Q: The target is the protein component of ribonuclease P from Chloroflexota: MYSKEGNNNFISLRSKSDFTRVFEQGRTFSNGMIVLKMAPNELSSNRFGIAVSKRIGNAVIRNKTKRRLKEIVRTLQIKQGWDVVLIARPQIKLAEFTQMQTSAKDIFSKAALLVPNTDN

The starting design is a 67-residue minibinder: SEEELINKVLYDLLFPDENAGGDDDNFEMDFDDEHPSPGALAGLAALGLSSVDEFFAYIDRLNEASQ

In silico complex, binder last:
Amino acid sequence: MYSKEGNNNFISLRSKSDFTRVFEQGRTFSNGMIVLKMAPNELSSNRFGIAVSKRIGNAVIRNKTKRRLKEIVRTLQIKQGWDVVLIARPQIKLAEFTQMQTSAKDIFSKAALLVPNTDN
Amino acid sequence: SEEELINKVLYDLLFPDENAGGDDDNFEMDFDDEHPSPGALAGLAALGLSSVDEFFAYIDRLNEASQ
């Protein structure tokens, strides 16, 4: 009748050494709104970091952008075992929520991290 | 290598040359792309770039070429 969809586990990257590893070993993808860094980890789950340009706006606008990106990532079916850093560029300031969803799905698709979420 | 310079610019942009030693377990960061740190500026110059805007445009071109 129904299947589990999306990833509900937004586990954060916390240590500087984990960020350093992603930036030293990781691959980089970009579109007009988002830059994505990714590196494989040795875990059974994904970990995420979010960085936002100060040019997007004040703290309220930046926190809203971070919250929206987290919500979007939770809805995507993402391959497990990756550390991912999302870098929001200034252009994301002008995006409506659905445009942010499209951009996020696009960048994860470019990175080959999406799993089909309805094949069963 | 060019890839190593790109990675260093991104890292120095997010983590300026301050080691504050904070215990912040928040995964959310803000970065200053109008006034990048000295480390980020050095990396930009090594790539022949003068601003973070030029850097992102450069990455865009590399990503398009690899598509």

Where do they meet?

A: The binder's first helix covers target F23. Binder residues 27 to 31 pair, backbone to backbone, with target I50, V52 and K54, while nearby acidic side chains meet target R55, R62, K66 and K70. The third helix lies against target S30, V35 and R89. All structures and binding outcomes here are predictions from modeled complexes, not measurements.

Q: Taking that binder as the parent sequence, would you call E3Y+M29Y+F31D+N63W stronger or weaker?

A: Much weaker, as predicted. The binder shifts: Y29 takes F31's place against target A51 and I87, and D31 pairs with target R55. Putting a charge in that greasy spot probably forces the strand out of register.

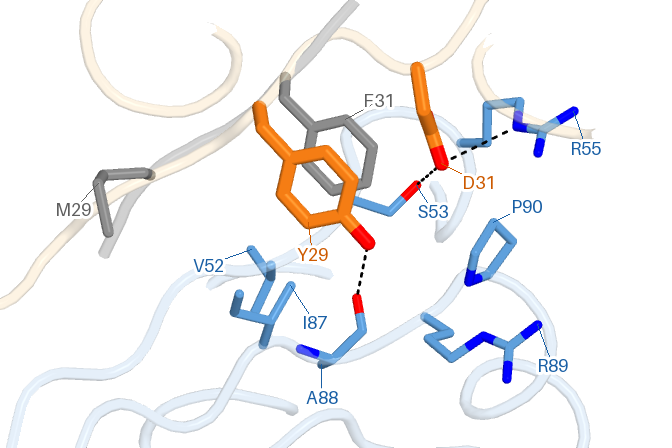
M29Y+F31D near target V52, R55 and I87, with the old binder overlaid on the new pose, old side chains gray, new ones orange and target residues blue. In every panel, a dashed line is a polar contact in that particular model; some don't hold up in repeat predictions, and the text doesn't count them.

Q: What's L14F+D25N+D60L+N63M likely to do to binding?

A: Likely diminish it greatly. F14 adds contact with target I87, but L60 gives up the salt bridge to target R89, and positions 60 and 63 both lose hydrogen bonds to target S30. Those polar links may outweigh extra packing.

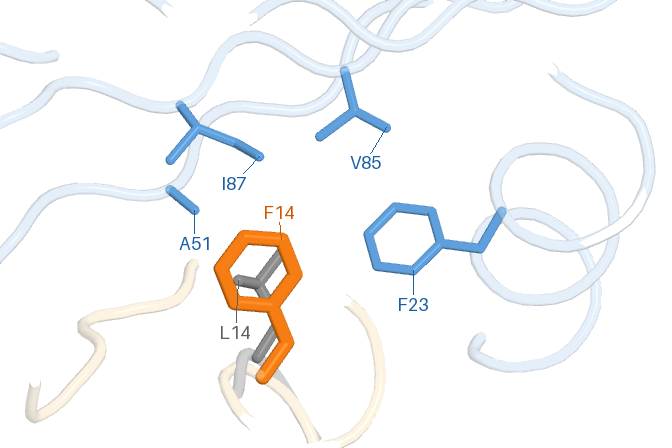
L14F near target F23, A51 and I87.

Q: What's your best estimate for F27Y+M29V+D32W?

A: It weakens binding, by this estimate. Y27 trades target L13 for K70, the shorter V29 no longer reaches target F19, and W32 finds no new partner. The strand pairing survives, and no single cause stands out.

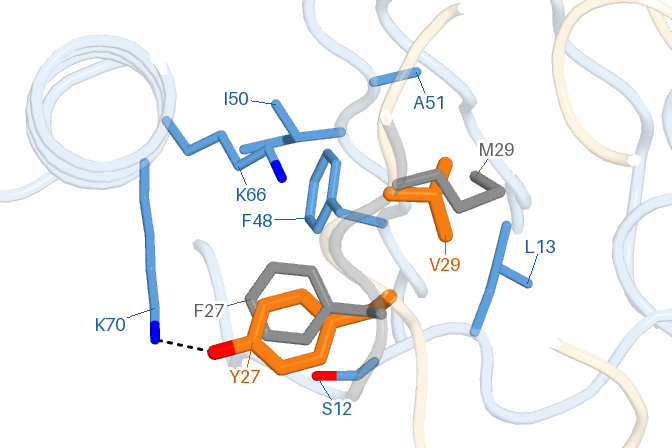
F27Y+M29V near target S12, A51 and K70.

Q: Would L10M+M29Y+F56R+D60E bind more strongly or more weakly?

A: Far more weakly, in the prediction, with no reliable placement to inspect. F56 originally touches target V35 and R89, so an arginine there might repel R89.

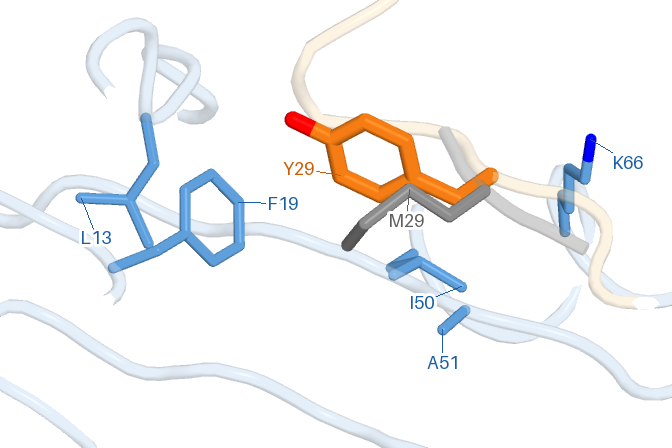
M29Y near target F19, I50 and A51.

Q: What is F15L+D25E+E28Q likely to do?

A: Likely nothing to binding. L15 still touches target F19, and position 25 stays peripheral. Q28 loses the salt bridge to target K70, which therefore looks dispensable. The parent sequence stays.

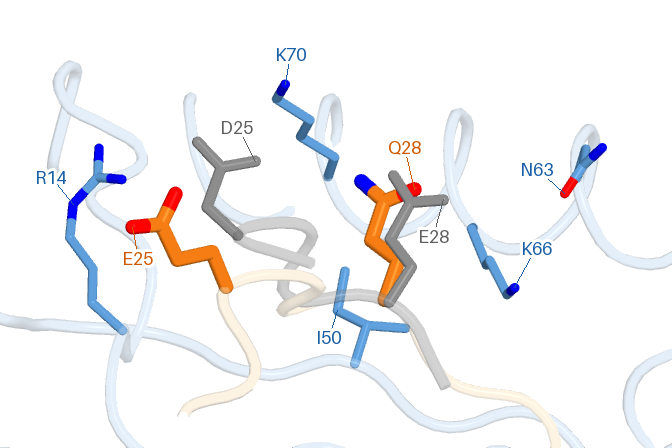
E28Q+D25E near target R14, K66 and K70.

Q: Does L10D+Y11Q+F31L+D33N strengthen, weaken or preserve binding?

A: It weakens it severely, by this estimate, and the complex is too uncertain to read. Polar replacements for L10 and Y11 plausibly spoil the hydrophobic cover over target F23, though the ring at 31 and charge at 33 go too.

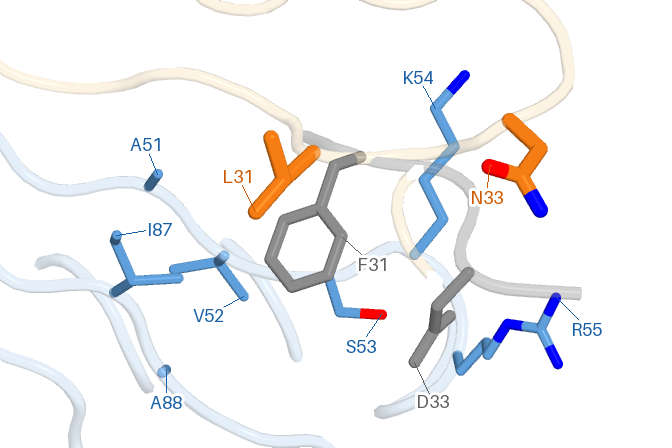
F31L+D33N near target A51, S53 and R55.

Q: Is N7L+F27Q+M29L+N63Y a stronger or weaker binder?

A: Predicted weaker. Q27 and L29 retain their predecessors' partners. However, L7 cannot hydrogen-bond to target K37 or the F23 backbone, and Y63 leaves target S30 for T28. Those lost bonds may be the cost.

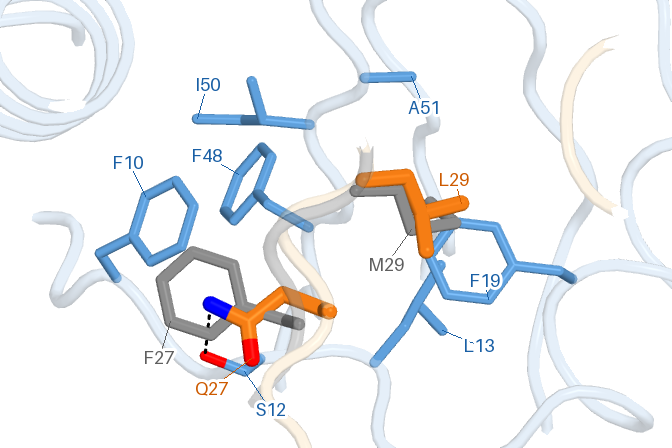
F27Q+M29L near target S12, L13 and F19.

Q: What would you expect from L14P+D25E+E34P?

A: Much weaker predicted binding, with no dependable pose. D25E appeared in a neutral mutant, so suspicion falls on the prolines. P14 could distort the helix where leucine meets target F23 and A51.

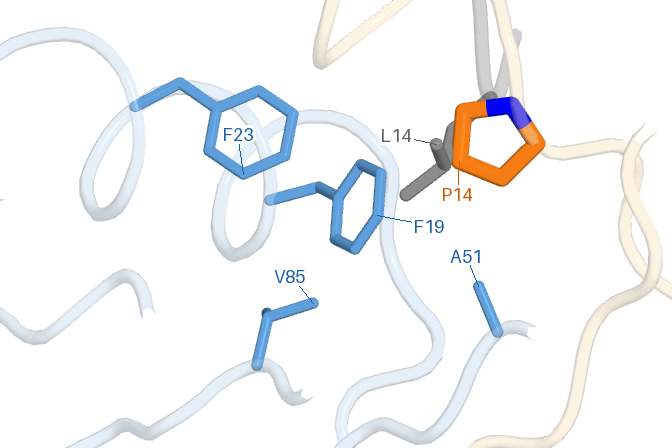
L14P near target F19, F23 and A51.

Q: And your estimate for F27D+M29F+D33L?

A: Binding weakens, by this estimate. D27 gains a salt bridge to target K70, and position 29 keeps its contacts. L33 forfeits the hydrogen bond to target S53 and the salt bridge to R55; binder E34 takes over that bridge, perhaps imperfectly.

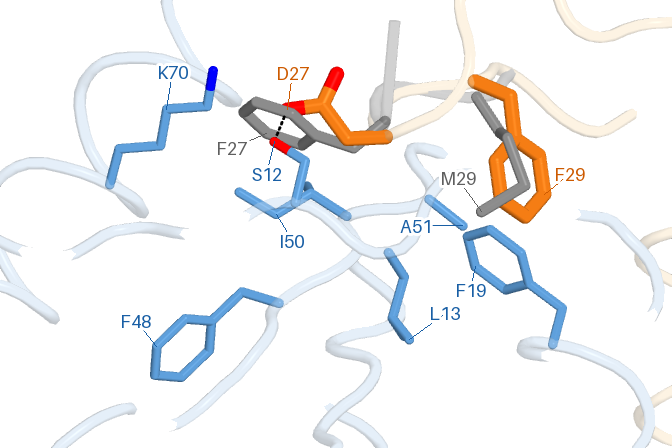
F27D+M29F near target S12, F19 and K70.

Q: Would you call L10M+D32N+I59F stronger or weaker?

A: Weaker, as modeled. M10 swaps target K37 for V35, which F59 also reaches, and N32 hydrogen-bonds to target K54. Meanwhile, binder L14 and F31 lose target A51, suggesting the added bulk disturbs the central packing.

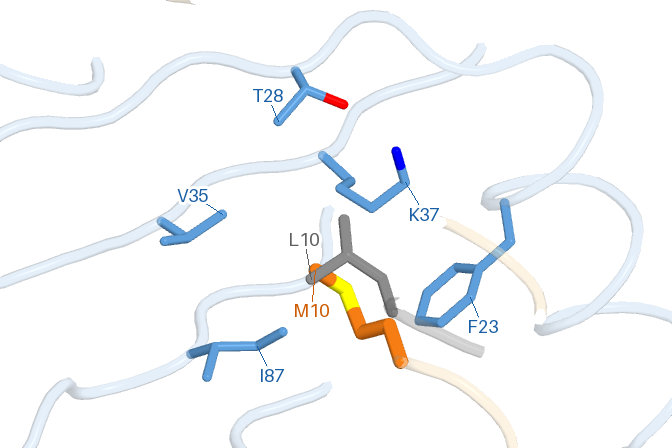
L10M near target F23, V35 and K37.

Q: What's N7I+F27M+M29E+D33N likely to do?

A: Likely diminish binding sharply. I7 loses asparagine's hydrogen bonds, N33 loses the salt bridge to target R55, and E29 retains only backbone pairing. M27 reaches target F19, apparently without making up the difference.

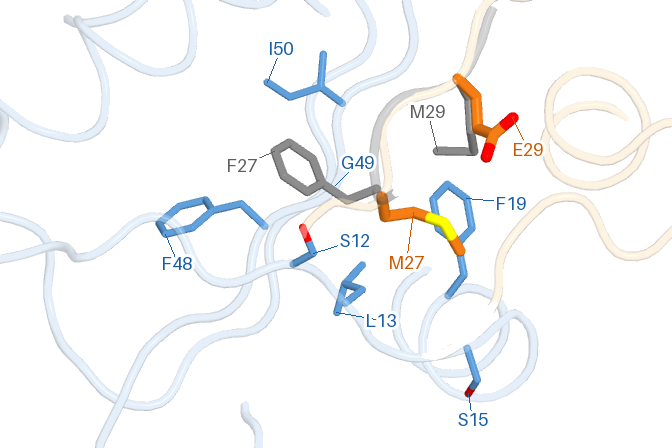
F27M+M29E near target L13, F19 and I50.

Q: Does L10V+D33E+E34R strengthen, weaken or preserve binding?

A: Weakens, by this estimate. All three positions keep their partners, so the contacts don't explain it. A positive R34 beside target R55 is one possible liability.

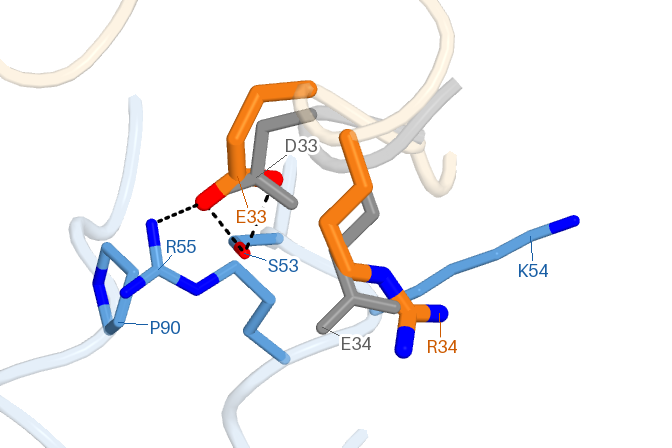
D33E+E34R near target S53 and R55.

Q: Stronger or weaker with L10I+F27L+D32M+E34G?

A: Predicted to be much weaker. L27 loses the backbone pairing with target I50, I10 loses target K37, and G34 hardly reaches target R55. Binder L14 and F31 again leave target A51, suggesting a loosened interface.

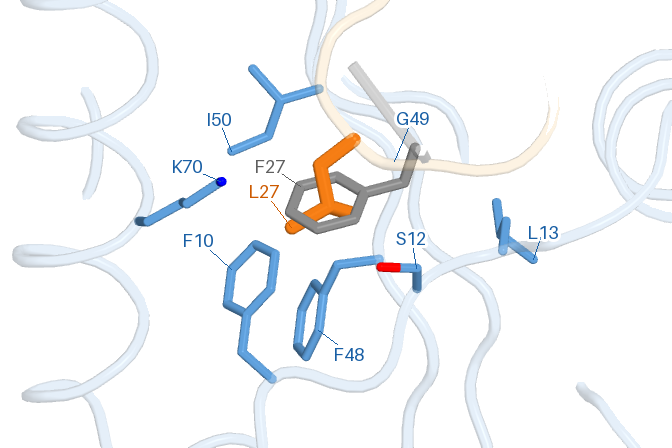
F27L near target S12, G49 and I50.

Q: What is L10F+F15Y+E28A likely to change?

A: Likely nothing in binding strength. F10 leaves target F23 but reaches T28, V35 and I87, while Y15 adds target K16. Losing the bridge from binder E28 to target K70 again seems tolerable. The parent sequence is still the starting design.

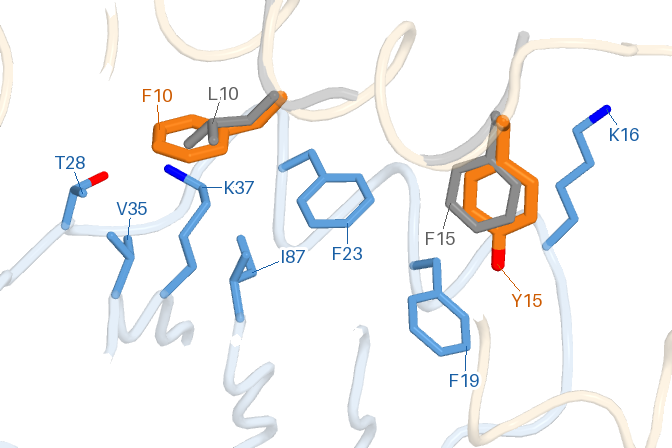
L10F+F15Y near target K16, F19, V35 and I87.

Q: Your best estimate for N7P+F15L+F56L?

A: Weaker binding, by this estimate. P7 only grazes target F23 and K37, losing its hydrogen bonds, and L56 falls short of target V35. F15L was tolerated earlier, making the other two changes likelier causes.

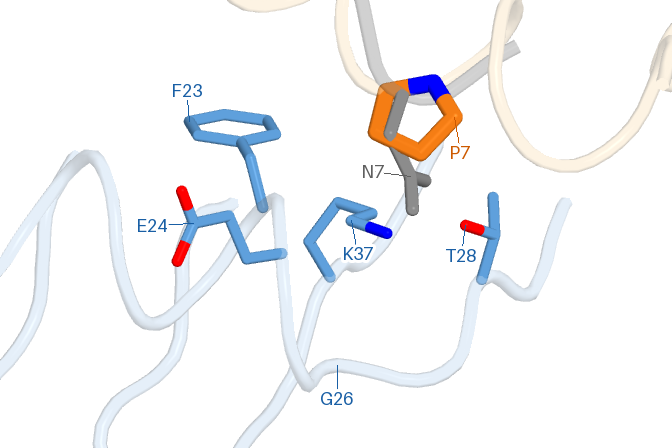
N7P near target F23 and K37.

Q: Would you call F27G+M29R+F31Y stronger or weaker?

A: Stronger, in the prediction, so this mutant becomes the parent sequence. Y31 keeps phenylalanine's packing and adds a hydrogen bond to the backbone of target A88. G27 and R29 preserve the strand pairing despite shedding side-chain contacts, and binder N26 now bonds to target S12. The hydroxyl is an appealing explanation, but no mutant isolates it.

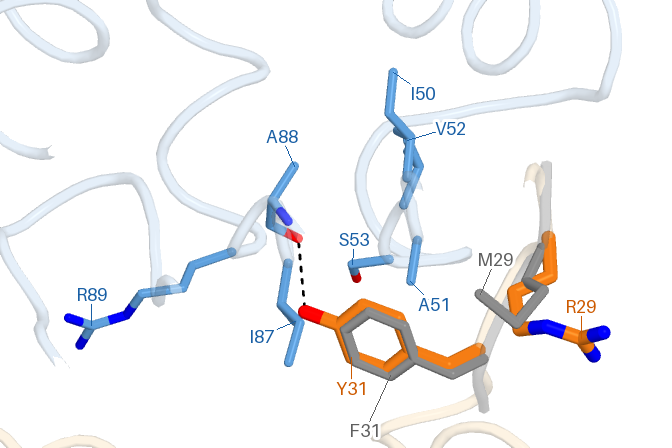
F31Y+M29R near target I50, A51, I87 and A88.

Q: On that new parent sequence, what's Y11F+L14I+N63V likely to do?

A: Likely nothing to binding. F11 keeps target T20 and F23 and adds K16, I14 matches leucine's contacts, and V63 loses target F29. Small gains and losses may cancel, and the changes aren't kept.

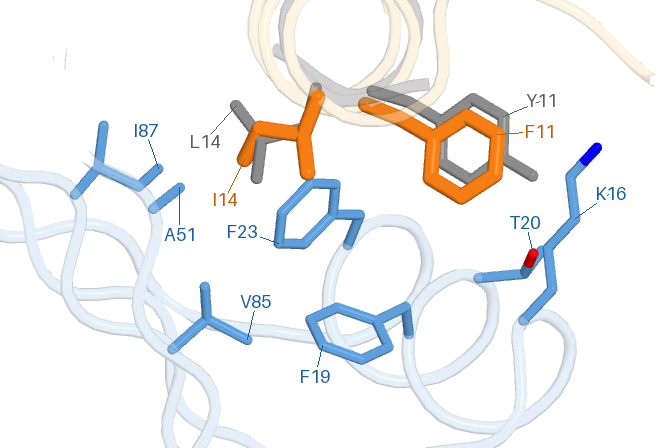
Y11F+L14I near target K16, T20, F23 and I87.

Q: Does Y11F+L14I+D30T+G39R strengthen, weaken or preserve binding?

A: Strengthens, by this estimate, and all four changes are kept. T30 replaces salt bridges to target R62 and K66 with hydrogen bonds. F11 also reaches target F19, and binder N26 pairs with the backbone of target R14. R39 makes no lasting target contact. Since Y11F+L14I was neutral alongside N63V, the gain could come from D30T, G39R or retaining N63.

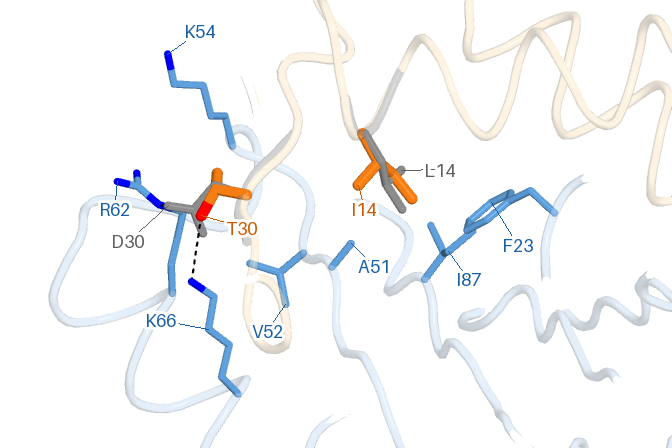
D30T+L14I near target F23, I87, R62 and K66.

Q: Which design comes out best overall?

A: That mutant, which carries Y11F+L14I+F27G+M29R+D30T+F31Y+G39R. It has a confidently modeled interface and is predicted to bind far better than the starting design.

Its sequence is: SEEELINKVLFDLIFPDENAGGDDDNGERTYDDEHPSPRALAGLAALGLSSVDEFFAYIDRLNEASQ

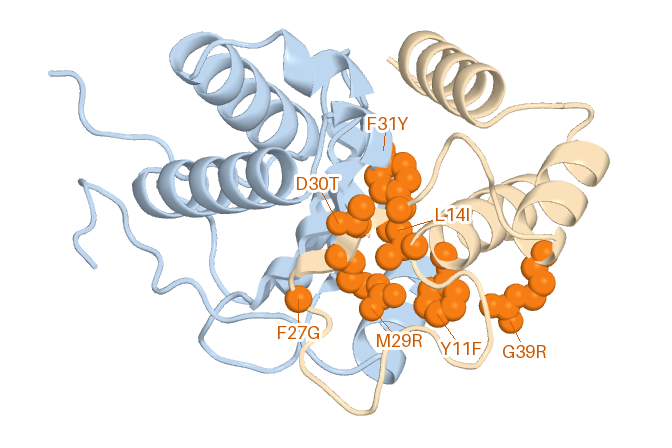
The whole final complex, with the target pale blue, the binder pale orange and side chains that differ from the start as orange spheres.

Q: So what does this target want from a binder?

A: The predictions favor a strand paired with target I50, V52 and K54, with an aromatic residue at binder 31, tyrosine in the best design, against target A51 and I87. Binder 27 and 29 can serve mainly through their backbones. They also favor hydrophobic residues at binder 10, 11, 14 and 15 around target F19 and F23, and F56 against target V35.

Around that core, they favor polar side chains with specific partners: binder N7 for target K37 and the F23 backbone, D33 for target S53 and R55, and D60 for target S30 and R89. Not every salt bridge seems necessary, since neutral residues are tolerated at binder 28 and 30.

Because the changes come in groups, the warnings are inferences too: avoid prolines in the binder's first helix, acidic residues at 10 or 31, new positive charges beside target R55 or R89, and greasy replacements for N7, D33 or D60.